Sequence edits in a minibinder against a DprA winged helix domain-containing protein from Desulfovibrionaceae

Target sequence: MTSDMYDADESVAAIKPDGSLTQTAKDILRICEPPATEEDIARGLVRHFSQVQPMVRDMLHLGLLEDVHGRLGLTVLAREKLSA

Starting binder: SLKKFEELPPDDDGPYYPAYAELDSFSRENKREVKRRIEEELGVPIKIYRFRRKGRLYVVFFVAKEYDKKRVFKAIRRILEEL

Predicted complex (target, then binder):
Amino acid sequence: MTSDMYDADESVAAIKPDGSLTQTAKDILRICEPPATEEDIARGLVRHFSQVQPMVRDMLHLGLLEDVHGRLGLTVLAREKLSA
Amino acid sequence: SLKKFEELPPDDDGPYYPAYAELDSFSRENKREVKRRIEEELGVPIKIYRFRRKGRLYVVFFVAKEYDKKRVFKAIRRILEEL
Repeated sequence: MTSDMYDADESVAAIKPDGSLTQTAKDILRICEPPATEEDIARGLVRHFSQVQPMVRDMLHLGLLEDVHGRLGLTVLAREKLSA
Repeated sequence: SLKKFEELPPDDDGPYYPAYAELDSFSRENKREVKRRIEEELGVPIKIYRFRRKGRLYVVFFVAKEYDKKRVFKAIRRILEEL
């Protein structure tokens, strides 16, 4: 990983101000069932990877995604937020 | 040097407009300077995320939707060209 250390001041919006997931965050979680790569996510969203990378980093930090043998999978917290 | 600067489609329900740049270099000091200059010139706080992918350096800028993104991104591009 060659990115900077995580900086909470630079956190970007997987979570809206009211605490709910953004639509993009929800879409990422759905793509990650079953566990998926960042490339799979960019493809599924039809979005440039530069938009995907910060969101995935933020979601990892927030505990919404976790590493599953080199792929990204949903946490228990993420499953709860999707069902809410 | 600045190789590319493009606005990205925002999340409809997210609070930010994003754009990215591809640069040859972008230090922590460059990041602080861009943030400082934009806040000084326009009164707008911005978020900046830097990462490398396949040997290329990408920098993503976020502007809260309450601000005039055209003015902010134009200023960011200008400052990046001066670095």

All structures and binding outcomes here are computed predictions, with no experimental affinity measurements behind them.

Candidate 1. Y20G/Y49E, placed in the parent (the best design so far, here the starting binder), was predicted to be highly unfavorable to binding, and no reliable complex emerged. Binder Tyr20 had hydrogen-bonded to target His48, while binder Tyr49 had rested against target Gln53, Pro54 and Arg57. Removing both rings probably stripped away too much contact surface.

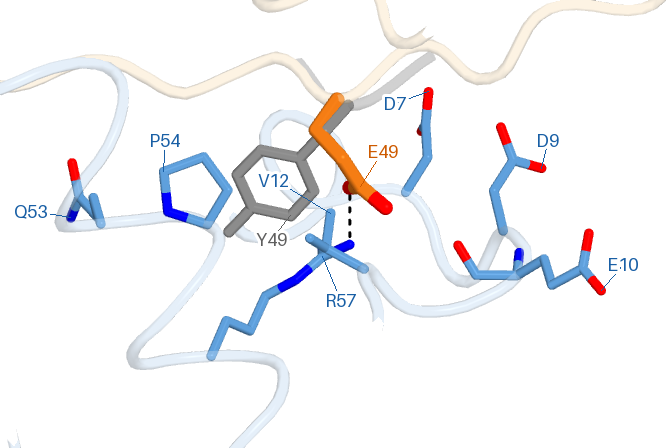
Y49E near target Gln53, Pro54 and Arg57, with the old side chain gray, the new one orange and target residues blue. The close-ups each come from a single predicted structure, whose polar contacts are dashed; the description keeps to bonds found in a majority of the models.

Candidate 2. P9E/F51W rendered the binder far less potent in the prediction, with no dependable pose. The backbone of binder Pro9 had hydrogen-bonded to target Gln51, and binder Phe51 had lain against target Phe49, Ser50 and Gln53. A loosened loop or an oversized ring could have been responsible.

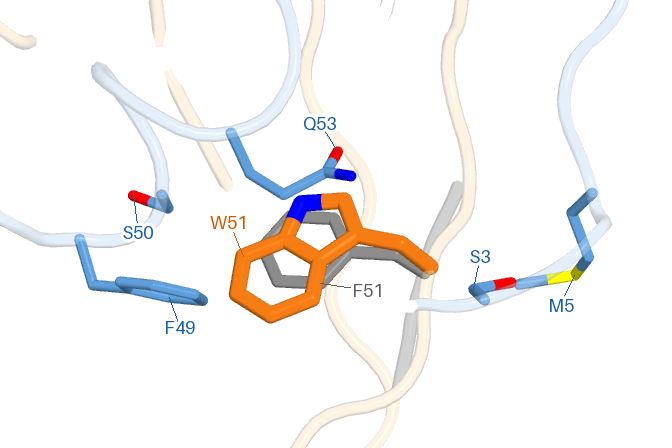
F51W beside target Phe49, Ser50 and Gln53.

Candidate 3. Swapping in P15M/P18W left a stronger predicted binder, which became the parent. On the binder's second strand, Pro18 had only grazed target Gln51, whereas Trp18 covered target Gln51, Pro54 and Met55. Binder Met15, in the preceding loop, met target Pro17 instead of Ala13. The added nonpolar contact plausibly outweighed the lost salt bridge between binder Arg53 and target Glu39.

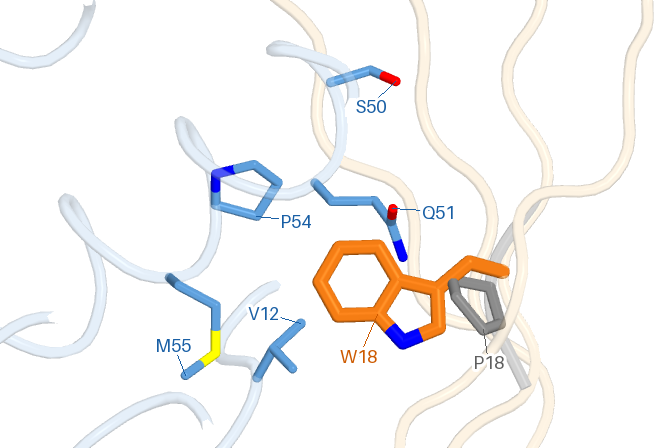
P18W with target Gln51, Pro54 and Met55.

Candidate 4. Carrying Y20I/K35L, the binder formed a much weaker predicted interaction than the parent and could not be placed reliably. The edits removed the binder Tyr20 ring from target His48 and Ser50, along with the charge that paired Lys35, on the binder's first helix, with target Asp9 and Glu10.

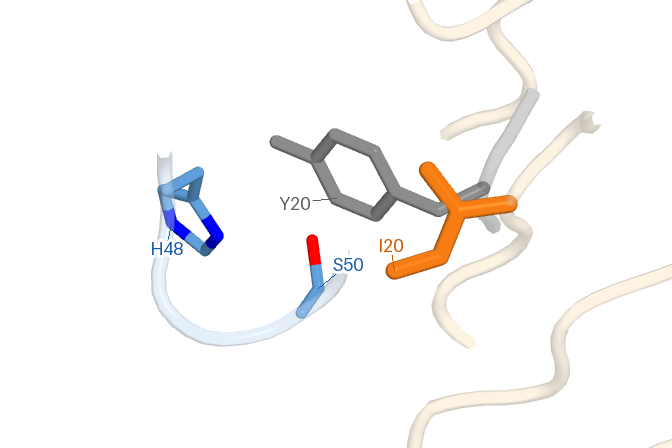
Y20I near target His48 and Ser50.

Candidate 5. D13H/V60I appeared strongly unfavorable to modelled binding, and the pose became uncertain. Binder Asp13 had sat against target Lys16 and Thr22, hydrogen-bonding to the Gln23 backbone, while binder Val60 had touched target Ser50. Both replacements were bulkier, and histidine also gave up a negative charge suited to the neighboring lysine.

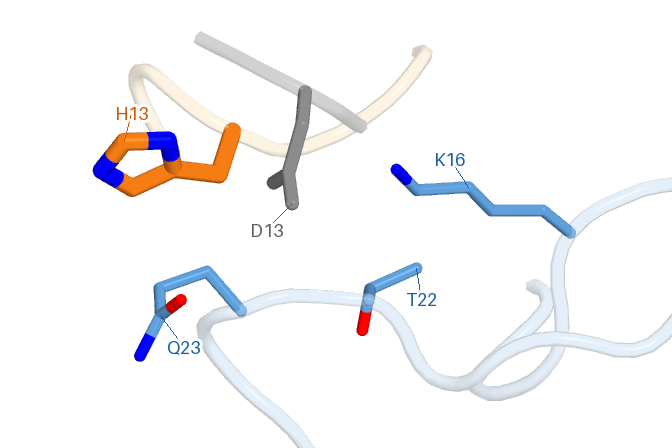
D13H near target Lys16, Thr22 and Gln23.

Candidate 6. L8F/R53Y made the binder less potent in the model. Binder Phe8 added target Ser50 to the His48 and Gln51 contacts of leucine. Binder Tyr53 stayed against target Phe49 and hydrogen-bonded to Glu39, although binder Tyr58 lost touch with that phenylalanine. The contacts did not clearly explain the decline.

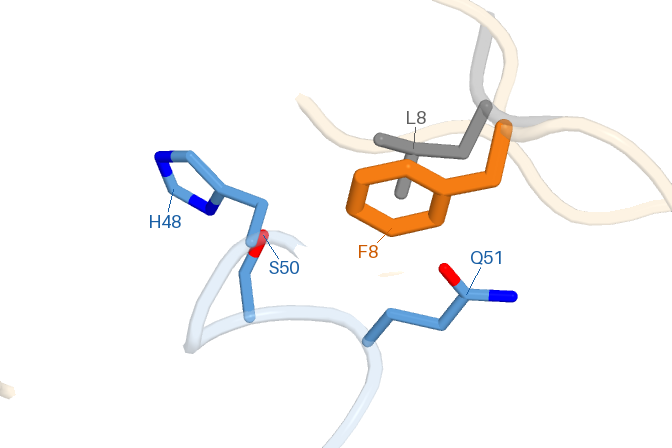
L8F beside target His48, Ser50 and Gln51.

Candidate 7. Introducing R50L/F51Y gave a stronger predicted binder and a new parent. On the binder's third strand, Tyr51 kept the ring contacts with target Phe49, Ser50 and Gln53 and added hydrogen bonding to Ser50, including its backbone. Neither arginine nor leucine at binder position 50 engaged the target steadily, making the new hydroxyl the likelier, though unisolated, cause.

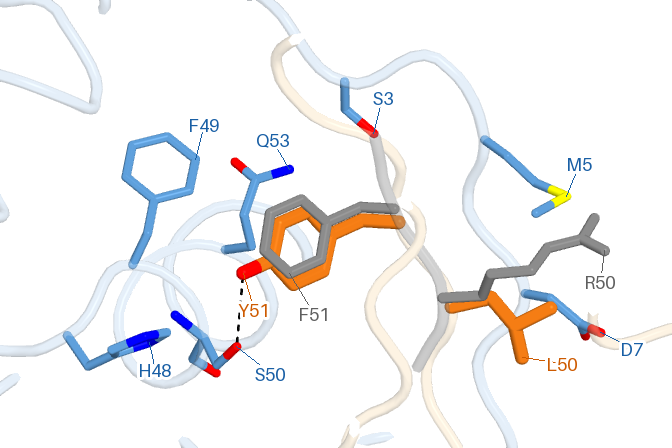
R50L/F51Y with target Phe49, Ser50 and Gln53.

Candidate 8. With Y49V/Y58Q, the computed interaction was far weaker than the parent's. Binder Tyr49 had spanned target Tyr6, Gln53, Pro54 and Arg57, but valine merely brushed Glu10 and Arg57. Binder position 58 was marginal before and after, so the short, branched valine was the more probable liability.

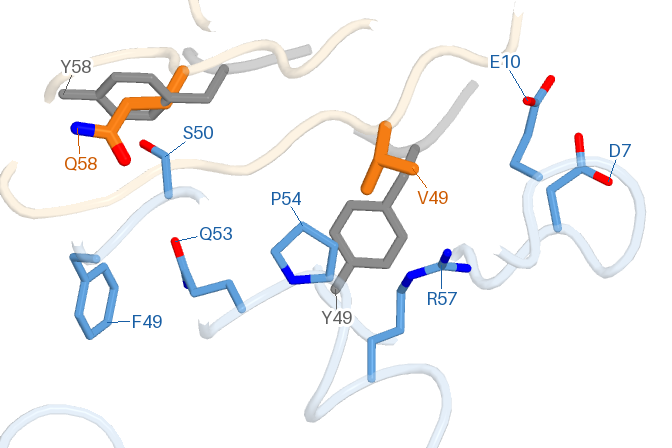
Y49V/Y58Q near target Gln53, Pro54 and Arg57.

Candidate 9. K47R/I48K was predicted to be unfavorable to binding. Binder Lys47 had hydrogen-bonded to the backbone of target Asp9 and Glu10, whereas arginine only leaned on Glu10. The backbone hydrogen bond from binder position 48 to target Asp9 also disappeared, as did that aspartate's salt bridges with binder Lys31 and Lys35. This acidic loop seemed to need precise geometry more than extra positive charge.

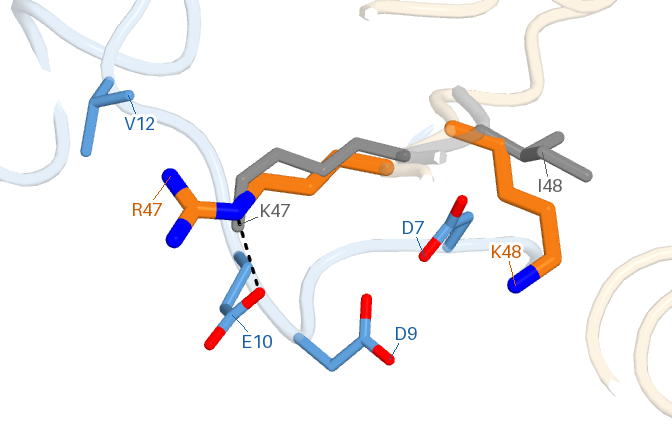
K47R/I48K beside target Asp9 and Glu10.

Candidate 10. W18P/Y51F lowered the binder's predicted potency. Proline at binder position 18 gave up target Ala13, Pro54 and Met55, and binder Phe51 kept its ring contacts but could not hydrogen-bond to target Ser50. This double reversion supported the earlier gains without separating their contributions.

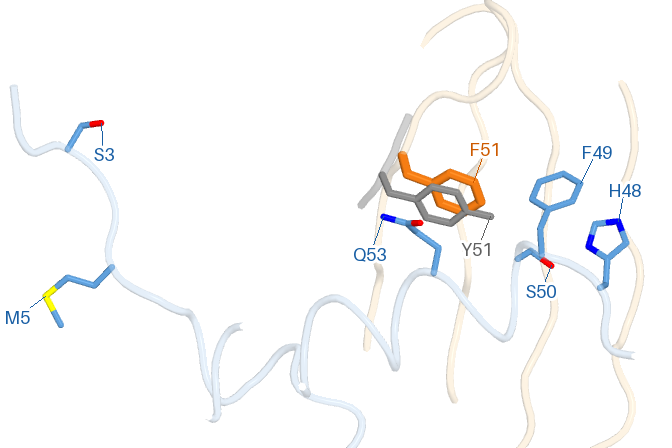
Y51F with target Phe49, Ser50 and Gln53.

Candidate 11. Swapping in D11T/L50R left a weaker binder in the model. Binder Asp11 had hydrogen-bonded to target Thr24 and formed a salt bridge with Arg47, while neutral threonine simply touched Thr24. The restored binder Arg50 paired with target Asp4, but this apparently did not compensate.

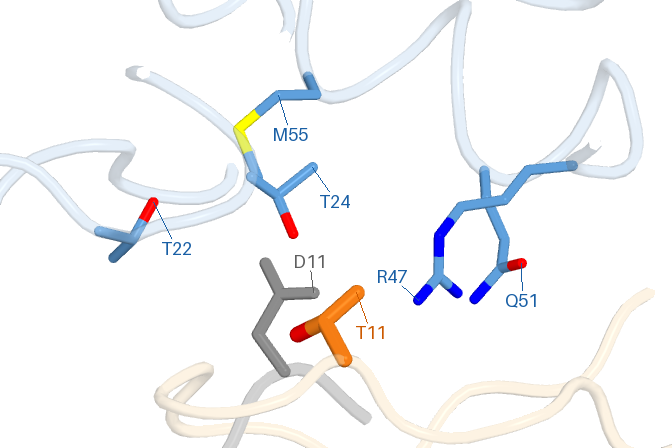
D11T near target Thr24 and Arg47.

Candidate 12. Carrying D13S/R53Y, the binder had a far weaker predicted interaction than the parent. Binder Ser13 retained the hydrogen bond to the target Gln23 backbone but lost Lys16 and Thr22, and binder Asp11 and Met15 nearby also shed contacts. Binder Tyr53 replaced the salt bridge to target Glu39 with a hydrogen bond. Both charges may have mattered.

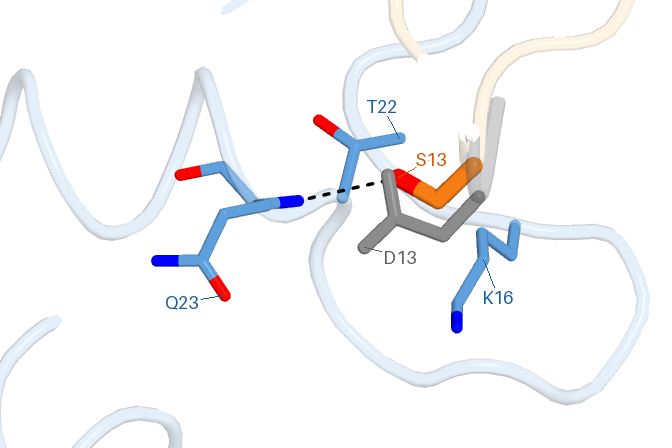
D13S beside target Lys16, Thr22 and Gln23.

Candidate 13. L8A/L50W appeared highly unfavorable to computed binding. Binder Leu8 had lain across target His48, Ser50 and Gln51, of which alanine reached only Gln51, and binder Tyr20 lost its hydrogen bond to target His48. Binder Trp50 only skimmed target Met5 and Tyr6. The smaller residue at position 8 probably left that patch underfilled.

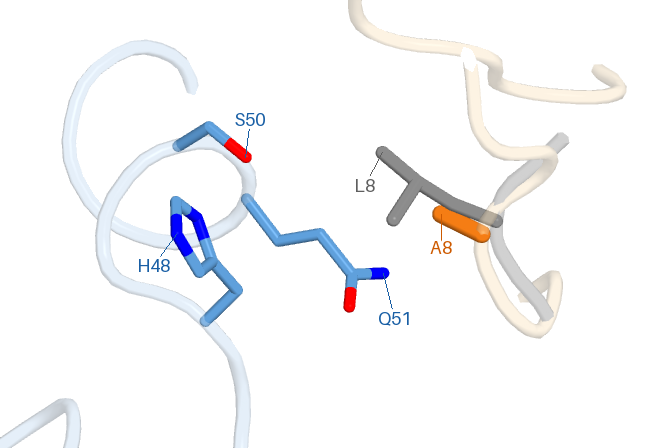
L8A with target His48, Ser50 and Gln51.

Candidate 14. K35Q/K54G left predicted potency about unchanged, and the parent was retained. Binder Gln35 lost the lysine's salt bridge to target Asp9, as did binder Lys31, while binder position 54 made no lasting contact either way. These salt bridges therefore seemed dispensable, perhaps because exposed ion pairs compete with water.

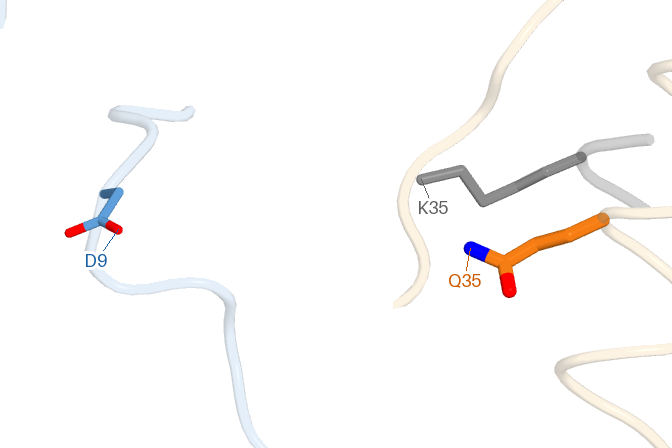
K35Q near target Asp9.

Candidate 15. Introducing Y20W/Y51W produced a much weaker predicted binder. Both tryptophans touched the same target residues as the tyrosines, but binder position 20 lost its hydrogen bond to target His48 and position 51 its bonding to target Ser50. Larger rings apparently could not substitute for well-placed hydroxyls.

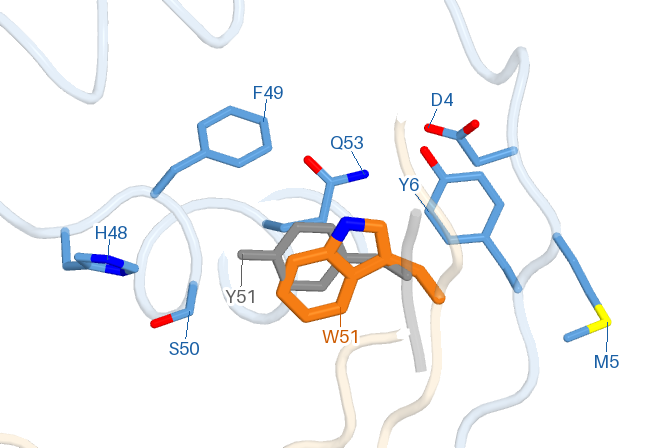
Y51W beside target Phe49, Ser50 and Gln53.

Candidate 16. With Y51W/R52E, the modelled interaction was weaker than the parent's. Binder Trp51 again kept the ring contacts without hydrogen bonding to target Ser50, and binder position 52 only brushed the target's N-terminal segment before and after. The milder decline than in candidate 15 suggested that Y20W had carried a cost of its own.

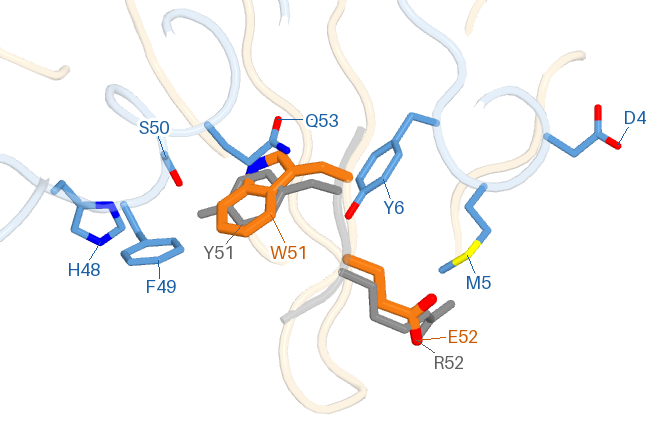
Y51W/R52E with target Met5, Phe49, Ser50 and Gln53.

Candidate 17. L8I/L50K was predicted to be very unfavorable to binding. Binder Ile8 held target Ser50 and Gln51 but lost His48, and binder Met15 slipped from target Val12 and Lys16. Binder Lys50, like the leucine, found no stable partner. Together with the alanine and phenylalanine variants, this hinted that position 8 depended on leucine's particular shape.

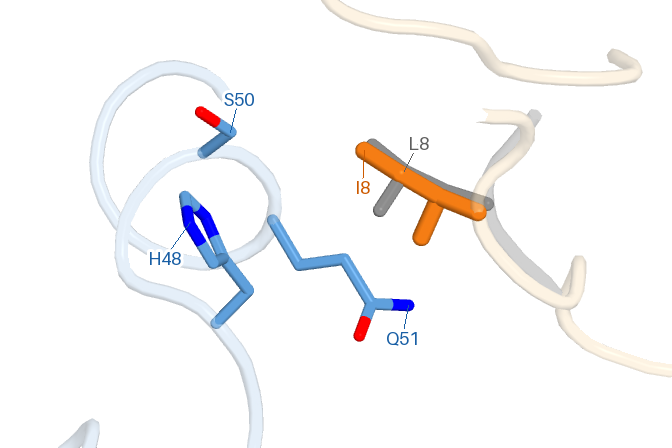
L8I near target His48, Ser50 and Gln51.

Candidate 18. Y49H/F62L rendered the binder more potent in the prediction and was carried forward. Binder His49 kept target Pro54 and gained Ala8, giving up Tyr6, Gln53 and Arg57, while binder Leu62 withdrew from target Pro54. New hydrogen bonds joined the backbones of binder Leu50 and target Asp7, and linked binder Arg52 to target Tyr6. The smaller side chains may have let the target's N-terminal segment settle along the binder's third strand.

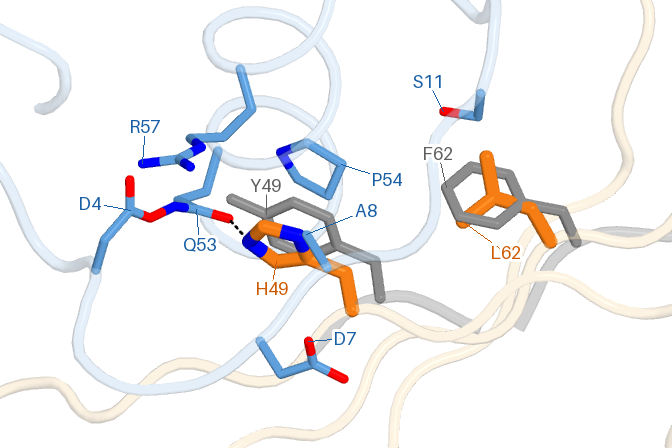
Y49H/F62L with target Asp7, Ala8, Ser11 and Pro54.

Candidate 18 was the best design overall. It carried P15M/P18W/Y49H/R50L/F51Y/F62L, had a confidently modelled interface and was predicted to bind far better than the starting binder.

Final binder: SLKKFEELPPDDDGMYYWAYAELDSFSRENKREVKRRIEEELGVPIKIHLYRRKGRLYVVFLVAKEYDKKRVFKAIRRILEEL

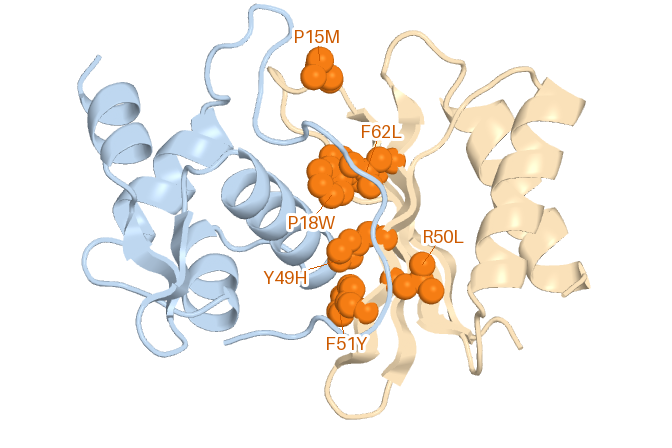
The final complex, with the target pale blue, the binder pale orange and side chains that differ from the start shown as orange spheres.

The predictions favored a binder that covered the target surface from His48 to Met55 with well-fitted side chains: leucine at binder position 8, tryptophan at 18, and tyrosines at 20 and 51 whose hydroxyls could reach target His48 and Ser50. Position 49 suited a flat ring against target Pro54, with histidine preferred when accompanied by Leu62. Around this core, the predictions favored binder Asp11 near target Thr24 and Arg47, Asp13 and Met15 near target Lys16, and Arg53 near target Glu39. They also favored retaining binder Lys47, Ile48 and Leu50 along the target's acidic N-terminal loop, where backbone hydrogen bonds seemed more useful than the Lys35 salt bridge.

Because edits came in pairs, these individual preferences remained inferences. The predictions argued against replacing either key tyrosine, even with tryptophan, reshaping Leu8, putting valine or glutamate at binder position 49, and neutralizing the binder's loop aspartates at positions 11 and 13.